# A nanobody against a helix-hairpin-helix protein

The starting design is a 123-residue nanobody that sits against a helix-hairpin-helix domain-containing protein from Ectothiorhodospiraceae, mainly through its CDR2 and CDR3 loops.

Target: MITELGRSAWKGLACVLLLALTTTMAQAQDATVDINTASADELAQIIIGVGIKKAQAIVEWREQNGSFSSIDELVQVKGIGIKTVDKNRDRLRASPSSADDANTEASSGTSN

Starting design: QVQLQESGGGLVQAGGSLRVSCAASGRTLSSYVVAWFRQAPGKEREFLAAMLIGGRTKYGDSVRGRFTISRDYAKNSVDLQLDGLRPEDTAVYYCAAALHIFKFDDPEDYDYWGQGTQVTVSS

This is the structural model for those sequences.
């Protein structure tokens, strides 16, 4: 079904299929999870060393304390240490906060 | 493992300022959630401010805009600047720390406590 005549959506369709195949493989290499929006099931599936109980603790923490501002904040969750966070850094995102932080003053910890 | 010592309390006139400091020994405070609480006679312990891991801050509603929490890496301390002090701010001020928390403003989530420093605000 390849048309070589320099016309039409069929040549574009073949290129799109090839691009879609390569794009799918590239997107599979970029699998990550957002600790501020993902469900406990998604967290447990993606994060190495985090089962469903620890994943539920992540969700509960952000519900009680507001969204995480960085993936480093995960170490505040019971059962999650720095080794677990380091192992998963390329799998984790922390999207920017929303309305839950409206009453929180952001402050840098960089004072002398 | 970590030992906390508050300092900087004392007597101050209404409208004045004071800085209380929580210094740690044994471990660096940057690995801990650190919070300040206070307790006036006959009252429950009140949350004032917290420094989360990574440096994000949280404040209690009664002190927002008047108190400022900050970290001093050279002294291994977490400090609370108390501005616009009123007689109602008279209390013992406590520093607390934990490696893990469920709620940042709940004193039961904190494992390590200093002995407290008295702040007295006269009219």
């Amino acid at each position: 079904m390849i048309t070589e005549l320099g016309r039409s959506a069929w040549k574009g369709l073949a290129c799109v299929l090839l691009l879609a195949l390569t794009t799918t493989m590239a997107q599979a290499q970029d699998a990550t999870v957002d600790i501020n929006t993902a469900s406990a099931d998604e967290l447990a599936q993606i994060i190495i060393g985090v089962g469903i109980k620890k994943a539920q603790a992540i969700v509960e923490w952000r519900e009680q304390n507001g969204s995480f501002s960085s993936i480093d904040e995960l170490v505040q969750v019971k059962g999650i240490g720095i080794k677990t966070v380091d192992k998963n850094r390329d799998r984790l995102r922390a999207s920017p906060s929303s309305a839950d932080d409206a009453n929180t003053e952001a402050s840098s910890g960089t004072s002398n | 493992q970590v030992q906390l010592q508050e300092s900087g309390g004392g007597l101050v006139q209404a409208g004045g300022s004071l800085r209380v400091s929580c210094a740690a020994s044994g471990r660096t405070l940057s690995s801990y959630v650190v919070a300040w609480f206070r307790q006036a006679p006959g009252k429950e312990r009140e949350f004032l401010a917290a420094m989360l891991i990574g440096g994000r801050t949280k404040y209690g509603d009664s002190v927002r805009g008047r108190f400022t929490i900050s970290r001093d890496y050279a002294k291994n301390s977490v400090d609370l600047q108390l501005d616009g002090l009123r007689p109602e701010d008279t209390a013992v001020y406590y520093c607390a720390a934990a490696l893990h928390i469920f709620k940042f403003d709940d004193p039961e989530d904190y494992d390590y406590w200093g002995q407290g420093t008295q702040v007295t605000v006269s009219s």

Numbering is sequential along each chain, not by an antibody scheme. All structures and effects here are model predictions, untested by experiment.

In CDR3, the binder's His100 meets the target from Val75 to Lys78, while the backbone of Ile101 hydrogen-bonds to target Trp61 and Gln76, both in helices. Binder residues 102 to 104 lie along target Gln64 and Asn65. In CDR2, Arg56 forms salt bridges with target Glu73 and Asp101. Binder Val33, in CDR1, and Ile53, in CDR2, rest against target Gln76.

Each design edits the running best, initially this starting binder, and is compared with it.

## Around the target's Trp61 and Gln76

Q: Does changing isoleucine 53 to valine and isoleucine 101 to phenylalanine make this a weaker binder?

A: No, a stronger one is predicted, and both edits carry forward. Phe101 keeps its backbone hydrogen bonds and lays its ring against target Trp61, Asn65 and Gln76. The shorter Val53 holds target Gln76 but loses Val75, and binder Val33 eases away from Gln76. The added ring contact may explain the gain, though neither edit is tried alone.

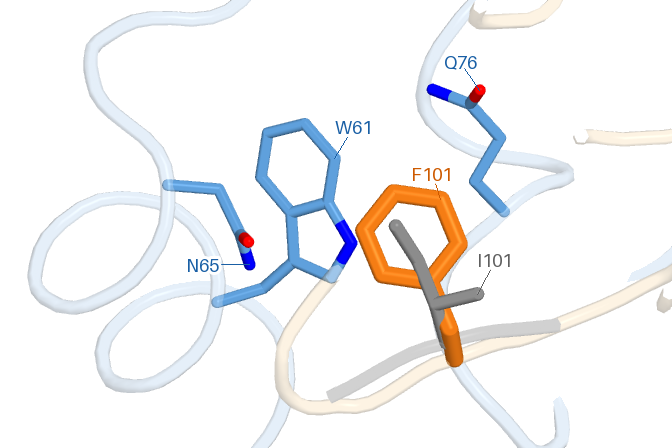
Isoleucine 101 to phenylalanine beside Trp61, Asn65 and Gln76, with the old side chain gray, the new one orange and target residues blue. Only one of the repeated predictions is pictured each time, with dashes for its possible hydrogen bonds; only those that persist from model to model count as bonds in the text.

Q: What happens to binding with leucine 52 to tyrosine and phenylalanine 104 to tyrosine?

A: It is predicted to go up, making this the running best. In CDR2, Leu52 touches only target Gln76, whereas Tyr52 also reaches Trp61, as binder Phe102 now does. Covering that tryptophan plausibly outweighs losses at target Asn65, which Tyr104 only grazes and binder Lys58 and Phe101 release.

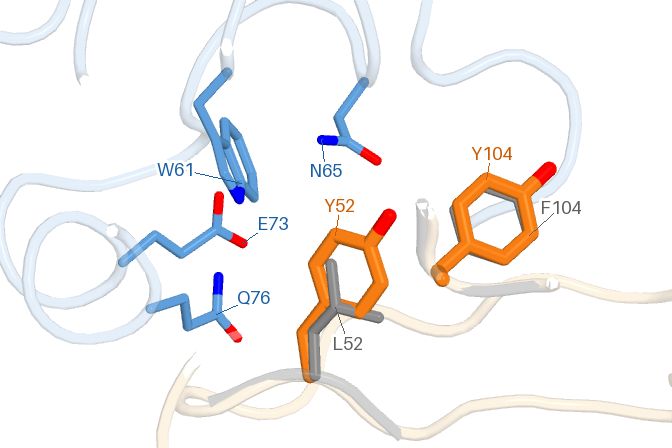
Leucine 52 to tyrosine and phenylalanine 104 to tyrosine near target Trp61, Asn65, Glu73 and Gln76, with the old binder laid onto the new pose.

Q: True or false: valine 33 to glycine, leucine 99 to proline and phenylalanine 101 to proline would boost affinity.

A: False; predicted affinity falls sharply, and the model cannot place the binder reliably. Binder Val33 and Leu99 only brush the target, but Phe101 bonds through its backbone to target Trp61 and Gln76. Proline lacks an amide hydrogen and restricts the backbone, so the prolines may distort CDR3.

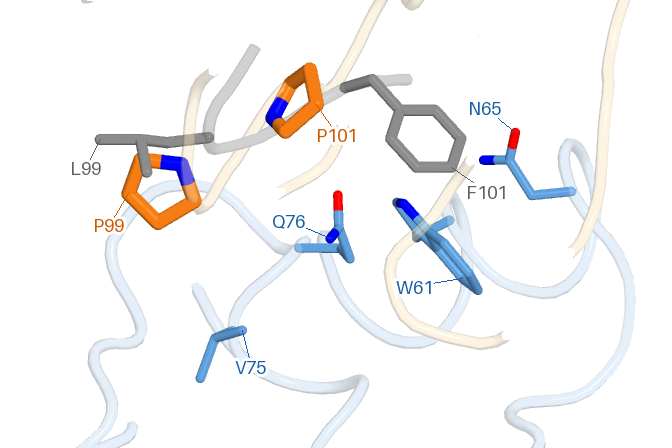
Phenylalanine 101 to proline and leucine 99 to proline near target Trp61, Asn65, Val75 and Gln76.

## The target's Glu73 and the CDR3 contacts

Q: Does changing arginine 56 to serine and phenylalanine 101 to tyrosine make this a better binder?

A: No, a far worse one is predicted, with no dependable placement. Binder Arg56 pairs with target Glu73, bonds to the Ser67 backbone and touches Ser69 and Thr104. Serine has neither its reach nor its charge. Tyr101 also adds a hydroxyl to the ring beside target Trp61, so either edit could be responsible.

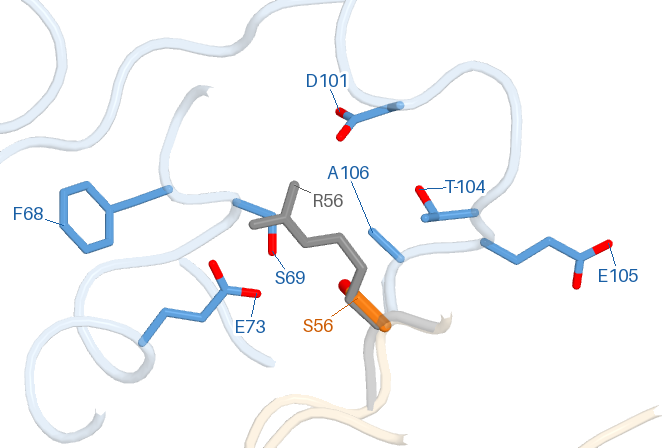
Arginine 56 to serine near target Ser69, Glu73 and Thr104, with the variant laid onto the earlier pose.

Q: How would you rate arginine 56 to alanine with histidine 100 to aspartate?

A: Very harmful to binding, the model predicts, and the docking becomes uncertain. Alanine cannot make the salt bridge to target Glu73. Binder His100 bonds to the backbone of target Val75 and Val77; aspartate cannot donate hydrogen bonds from its side chain and may be repelled by backbone oxygens there.

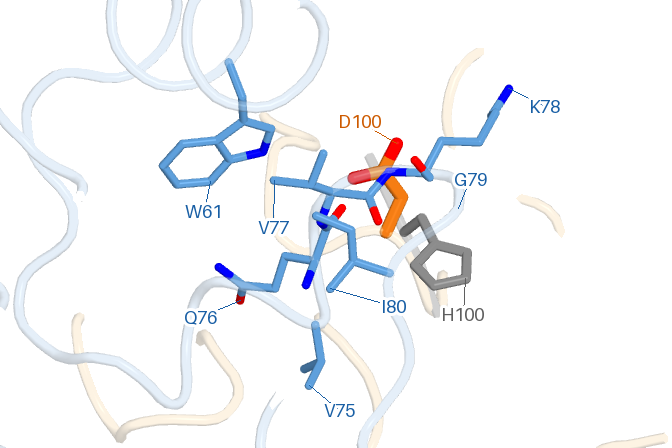
Histidine 100 to aspartate beside target Val75 through Ile80, with the variant laid onto the earlier pose.

Q: Does changing arginine 56 to proline and lysine 103 to proline weaken binding?

A: Yes, greatly, by prediction, and no convincing complex emerges. The edits remove the charged partner of target Glu73 and the long side chain lying against target Gln64. Proline may also bend both binder loops out of shape.

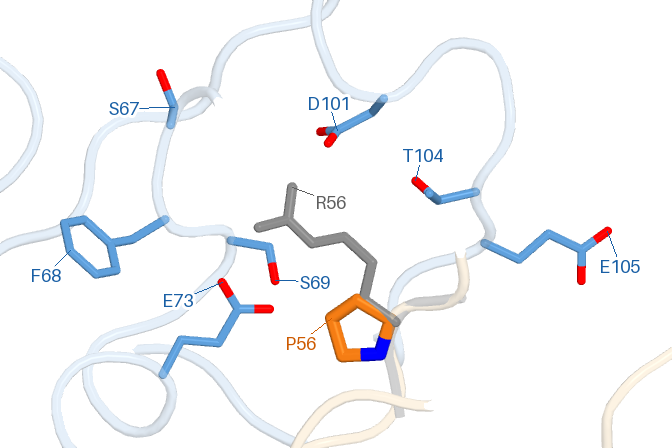
Arginine 56 to proline near target Ser67, Ser69 and Glu73, with the variant laid onto the earlier pose.

## Between the target's Asn65 and Lys78

Q: What happens to binding with tyrosine 52 to phenylalanine, phenylalanine 101 to isoleucine and lysine 103 to arginine?

A: The model expects it to rise, and all three edits are kept. Phe52 adds target Asn65 to its Trp61 and Gln76 contacts. Ile101 gives up the ring contacts but retains the backbone bonds, and Arg103 rests on target Gln64 as lysine does. Binder Arg56 and Tyr104 gain hydrogen bonds to Asn65, and Val33 returns to Gln76, while Phe102 leaves target Glu60 and Trp61. With a ring at binder position 52, one at 101 seems dispensable.

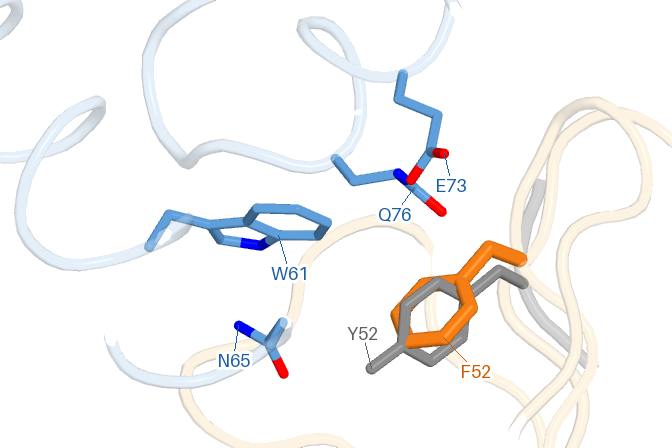
Tyrosine 52 to phenylalanine among target Trp61, Asn65, Glu73 and Gln76.

Q: True or false: histidine 100 to glutamine with phenylalanine 102 to aspartate would boost affinity.

A: True, predicted affinity goes up, and this becomes the running best. Binder His100 by now bonds only to the target's Val75 backbone; the flexible amide of Gln100 reaches the backbone of Val77 and Ile80 too. Asp102 keeps the backbone bond to target Asn65 and adds a salt bridge with Lys78, which phenylalanine cannot make. Both edits plausibly help.

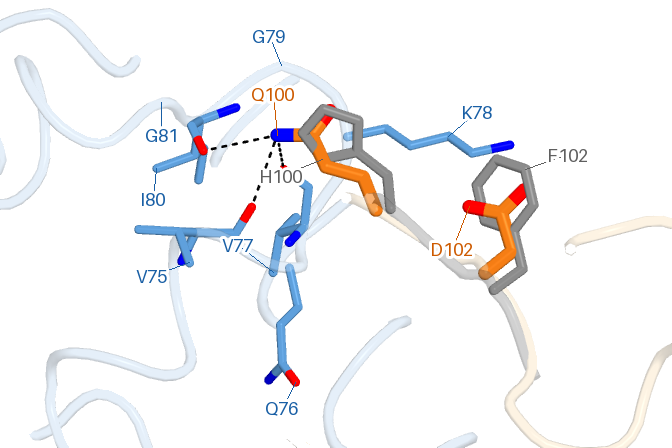
Histidine 100 to glutamine and phenylalanine 102 to aspartate beside target Val75 through Gly81.

Q: Does changing tyrosine 59 to aspartate and leucine 99 to arginine make this a better binder?

A: No, it is predicted to be much worse, without a trustworthy pose. Binder Tyr59, in CDR2, has no steady target contact, and Leu99 only skims target Val75 and Gln76. Contacts do not explain the drop; the new charges may disturb the nanobody's own structure.

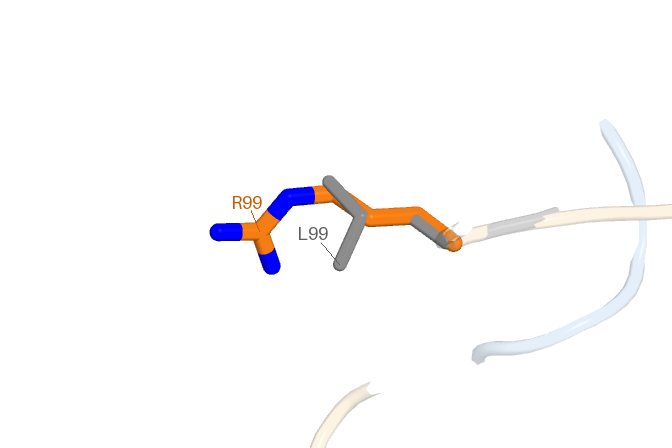
Leucine 99 to arginine, with the variant laid onto the earlier pose and no target residue near enough to draw.

Q: How would you rate phenylalanine 52 to threonine with aspartate 102 to glutamine?

A: Strongly harmful in the prediction, which leaves the binder's position unresolved. Threonine is probably too small to span target Trp61, Asn65 and Gln76 as the ring does, and neutral glutamine cannot form the salt bridge with target Lys78.

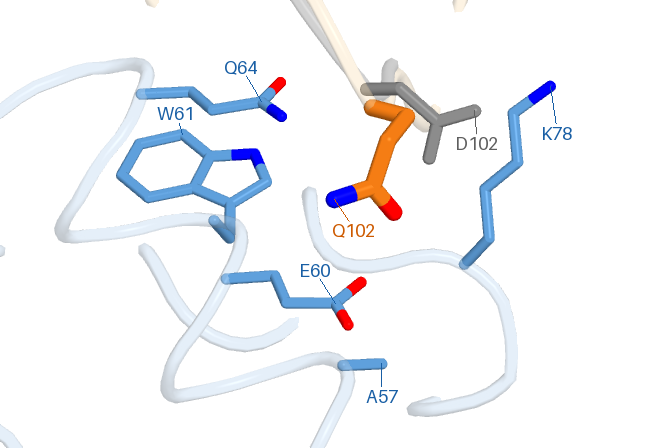
Aspartate 102 to glutamine near target Glu60, Trp61, Gln64 and Lys78.

Q: Does changing arginine 56 to lysine and aspartate 102 to arginine make this a weaker binder?

A: Yes, far weaker, according to the model. Lys56 keeps the salt bridge to target Glu73 and the backbone bonds to Asn65 and Ser67, adding Gly66 but losing contact with Ser69. Arg102 still touches target Lys78, but now like charges meet. That reversal is the likelier cause.

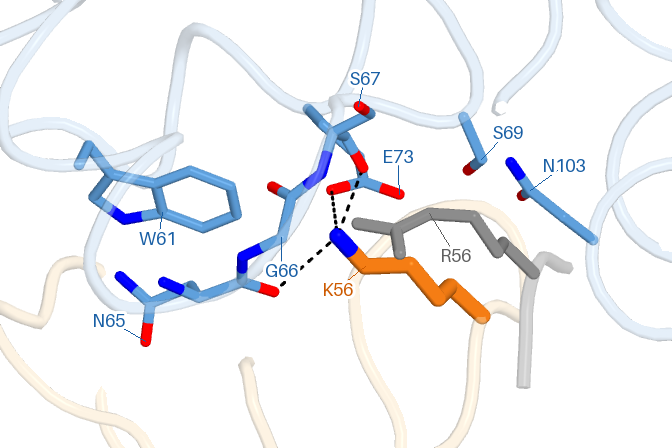
Arginine 56 to lysine near target Asn65, Gly66, Ser67, Ser69 and Glu73.

Q: What happens to binding with phenylalanine 52 to histidine and tyrosine 59 to valine?

A: It is predicted to drop steeply. His52 keeps target Trp61 and Gln76, even hydrogen-bonding to the latter, but loses Asn65. Binder Val53 gains target Val75, and Val59, like tyrosine, makes no lasting contact. These small shifts hardly explain the drop; a more polar ring may suit the patch poorly, or Tyr59 may support CDR2.

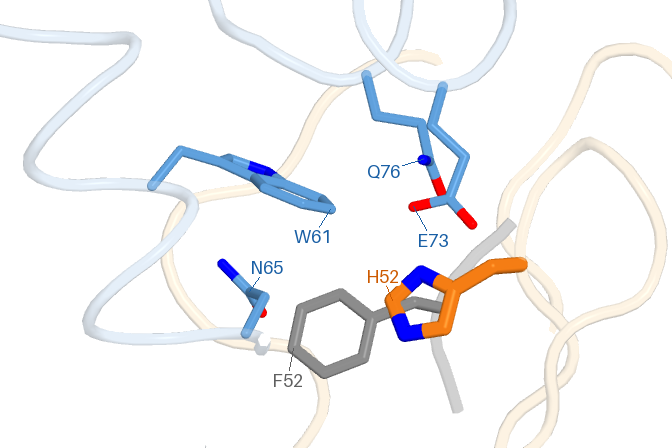
Phenylalanine 52 to histidine among target Trp61, Asn65, Glu73 and Gln76.

Q: True or false: phenylalanine 52 to tyrosine with aspartate 102 to serine would boost affinity.

A: False; computed affinity goes down. Tyr52 preserves the ring's contacts and adds a hydrogen bond to target Asn65. Ser102, however, loses target Lys78, and binder Arg56 loses its bond to Ser67. The missing salt bridge probably costs more than the hydroxyl returns.

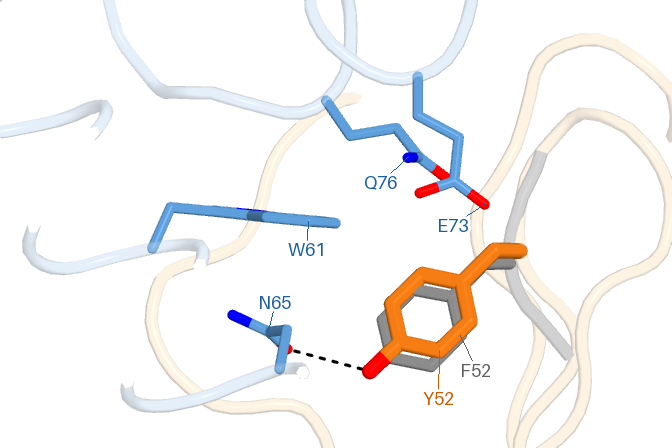
Phenylalanine 52 to tyrosine among target Trp61, Asn65, Glu73 and Gln76.

## From the target's Gln76 to Ile80

Q: Does changing valine 33 to leucine and valine 53 to asparagine make this a better binder?

A: No, the prediction is far worse, and the binder finds no secure placement. Both valines fit against target Gln76. Leucine may crowd that spot, while asparagine puts a polar group where the nonpolar isoleucine and valine are both accommodated.

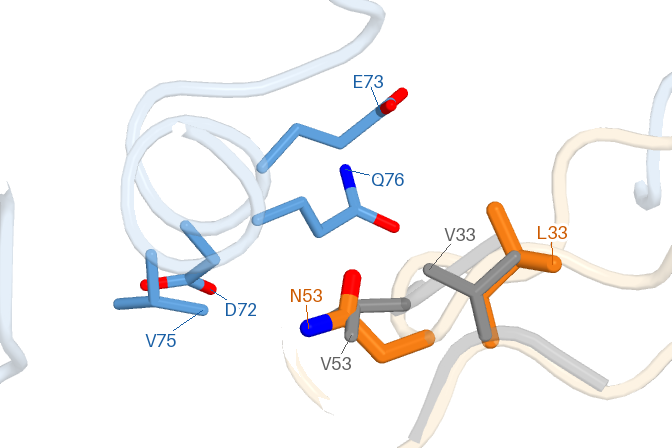
Valine 53 to asparagine and valine 33 to leucine near target Asp72, Glu73, Val75 and Gln76, with the variant laid onto the earlier pose.

Q: How would you rate phenylalanine 52 to serine, arginine 56 to lysine and glutamine 100 to lysine?

A: Severely harmful to predicted binding, with no reliable complex. Serine removes the ring against target Trp61, and Lys56 keeps its charge but lacks arginine's flat tip. Lys100 replaces the amide that bonds to the target's backbone with a positive charge near Lys78. Their separate costs are unknown.

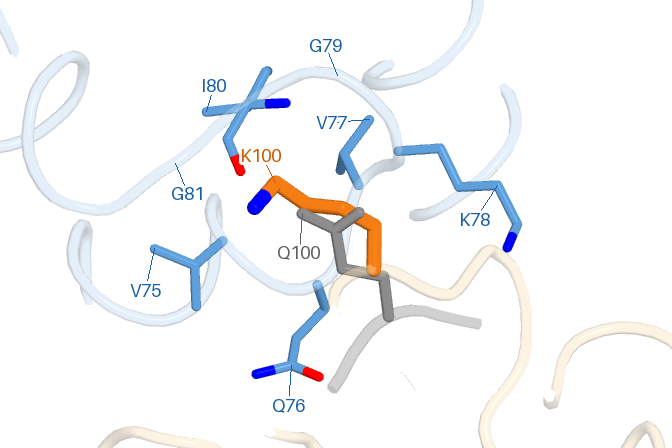
Glutamine 100 to lysine beside target Val75 through Gly81.

Q: Does changing glutamine 100 to arginine and aspartate 102 to threonine make this a weaker binder?

A: Yes, weaker binding is predicted. Arg100 keeps the bonds to the target's Val75 and Ile80 backbone but loses the one to Val77. Thr102 retains only its backbone bond to target Asn65. Target Lys78 thus loses an acidic partner and gains a positive neighbor, a plausible reason for the decline.

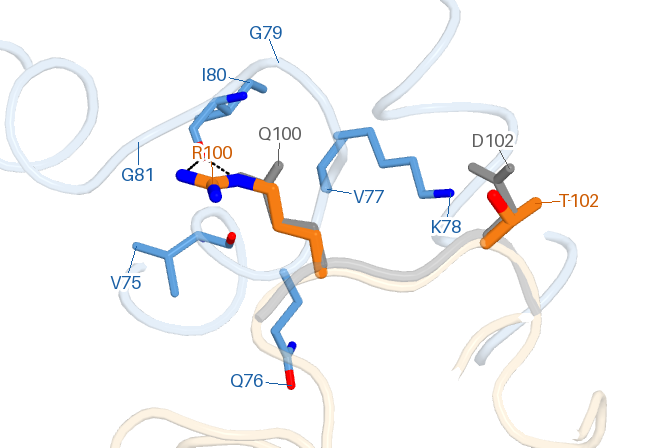
Glutamine 100 to arginine and aspartate 102 to threonine beside target Val75 through Gly81.

## What the target wants

The best design overall is the one that introduces Gln100 and Asp102, and it also carries Phe52, Val53, Arg103 and Tyr104. It is predicted to bind far better than the start, with a confidently modelled interface.

Final design: QVQLQESGGGLVQAGGSLRVSCAASGRTLSSYVVAWFRQAPGKEREFLAAMFVGGRTKYGDSVRGRFTISRDYAKNSVDLQLDGLRPEDTAVYYCAAALQIDRYDDPEDYDYWGQGTQVTVSS

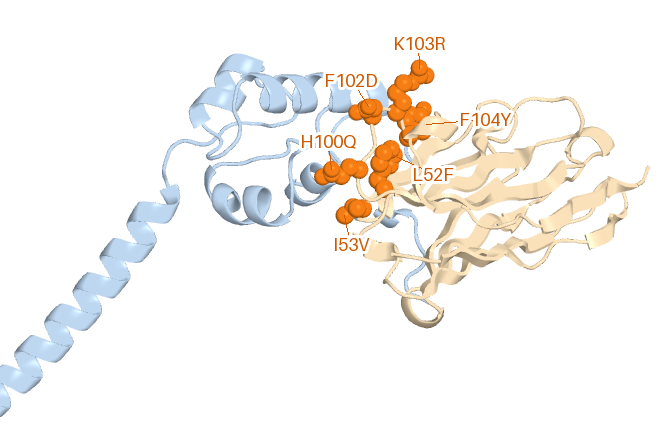
The whole final complex, with the target pale blue, the binder pale orange and side chains that differ from the start as orange spheres.

Because edits always come in groups, preferences at single positions are inferences. The predictions favor a large aromatic ring at binder position 52, against target Trp61, Asn65 and Gln76, with compact valines at 33 and 53 beside Gln76. They favor arginine at 56 facing target Glu73, a neutral hydrogen-bond donor such as glutamine at 100 for the target backbone from Val75 to Ile80, and aspartate at 102 facing target Lys78.

Binder position 101 accepts isoleucine or phenylalanine, both of which keep the backbone bonds to target Trp61 and Gln76. Arg103 and Tyr104 extend the contact along target Gln64 and Asn65.

The predictions disfavor prolines in the contacting loops, small or more polar residues at binder position 52, any replacement tried for Arg56, a charge at 100, and loss of the acid at 102. Binder Tyr59 and Leu99 are also best left alone, despite how little they touch the target.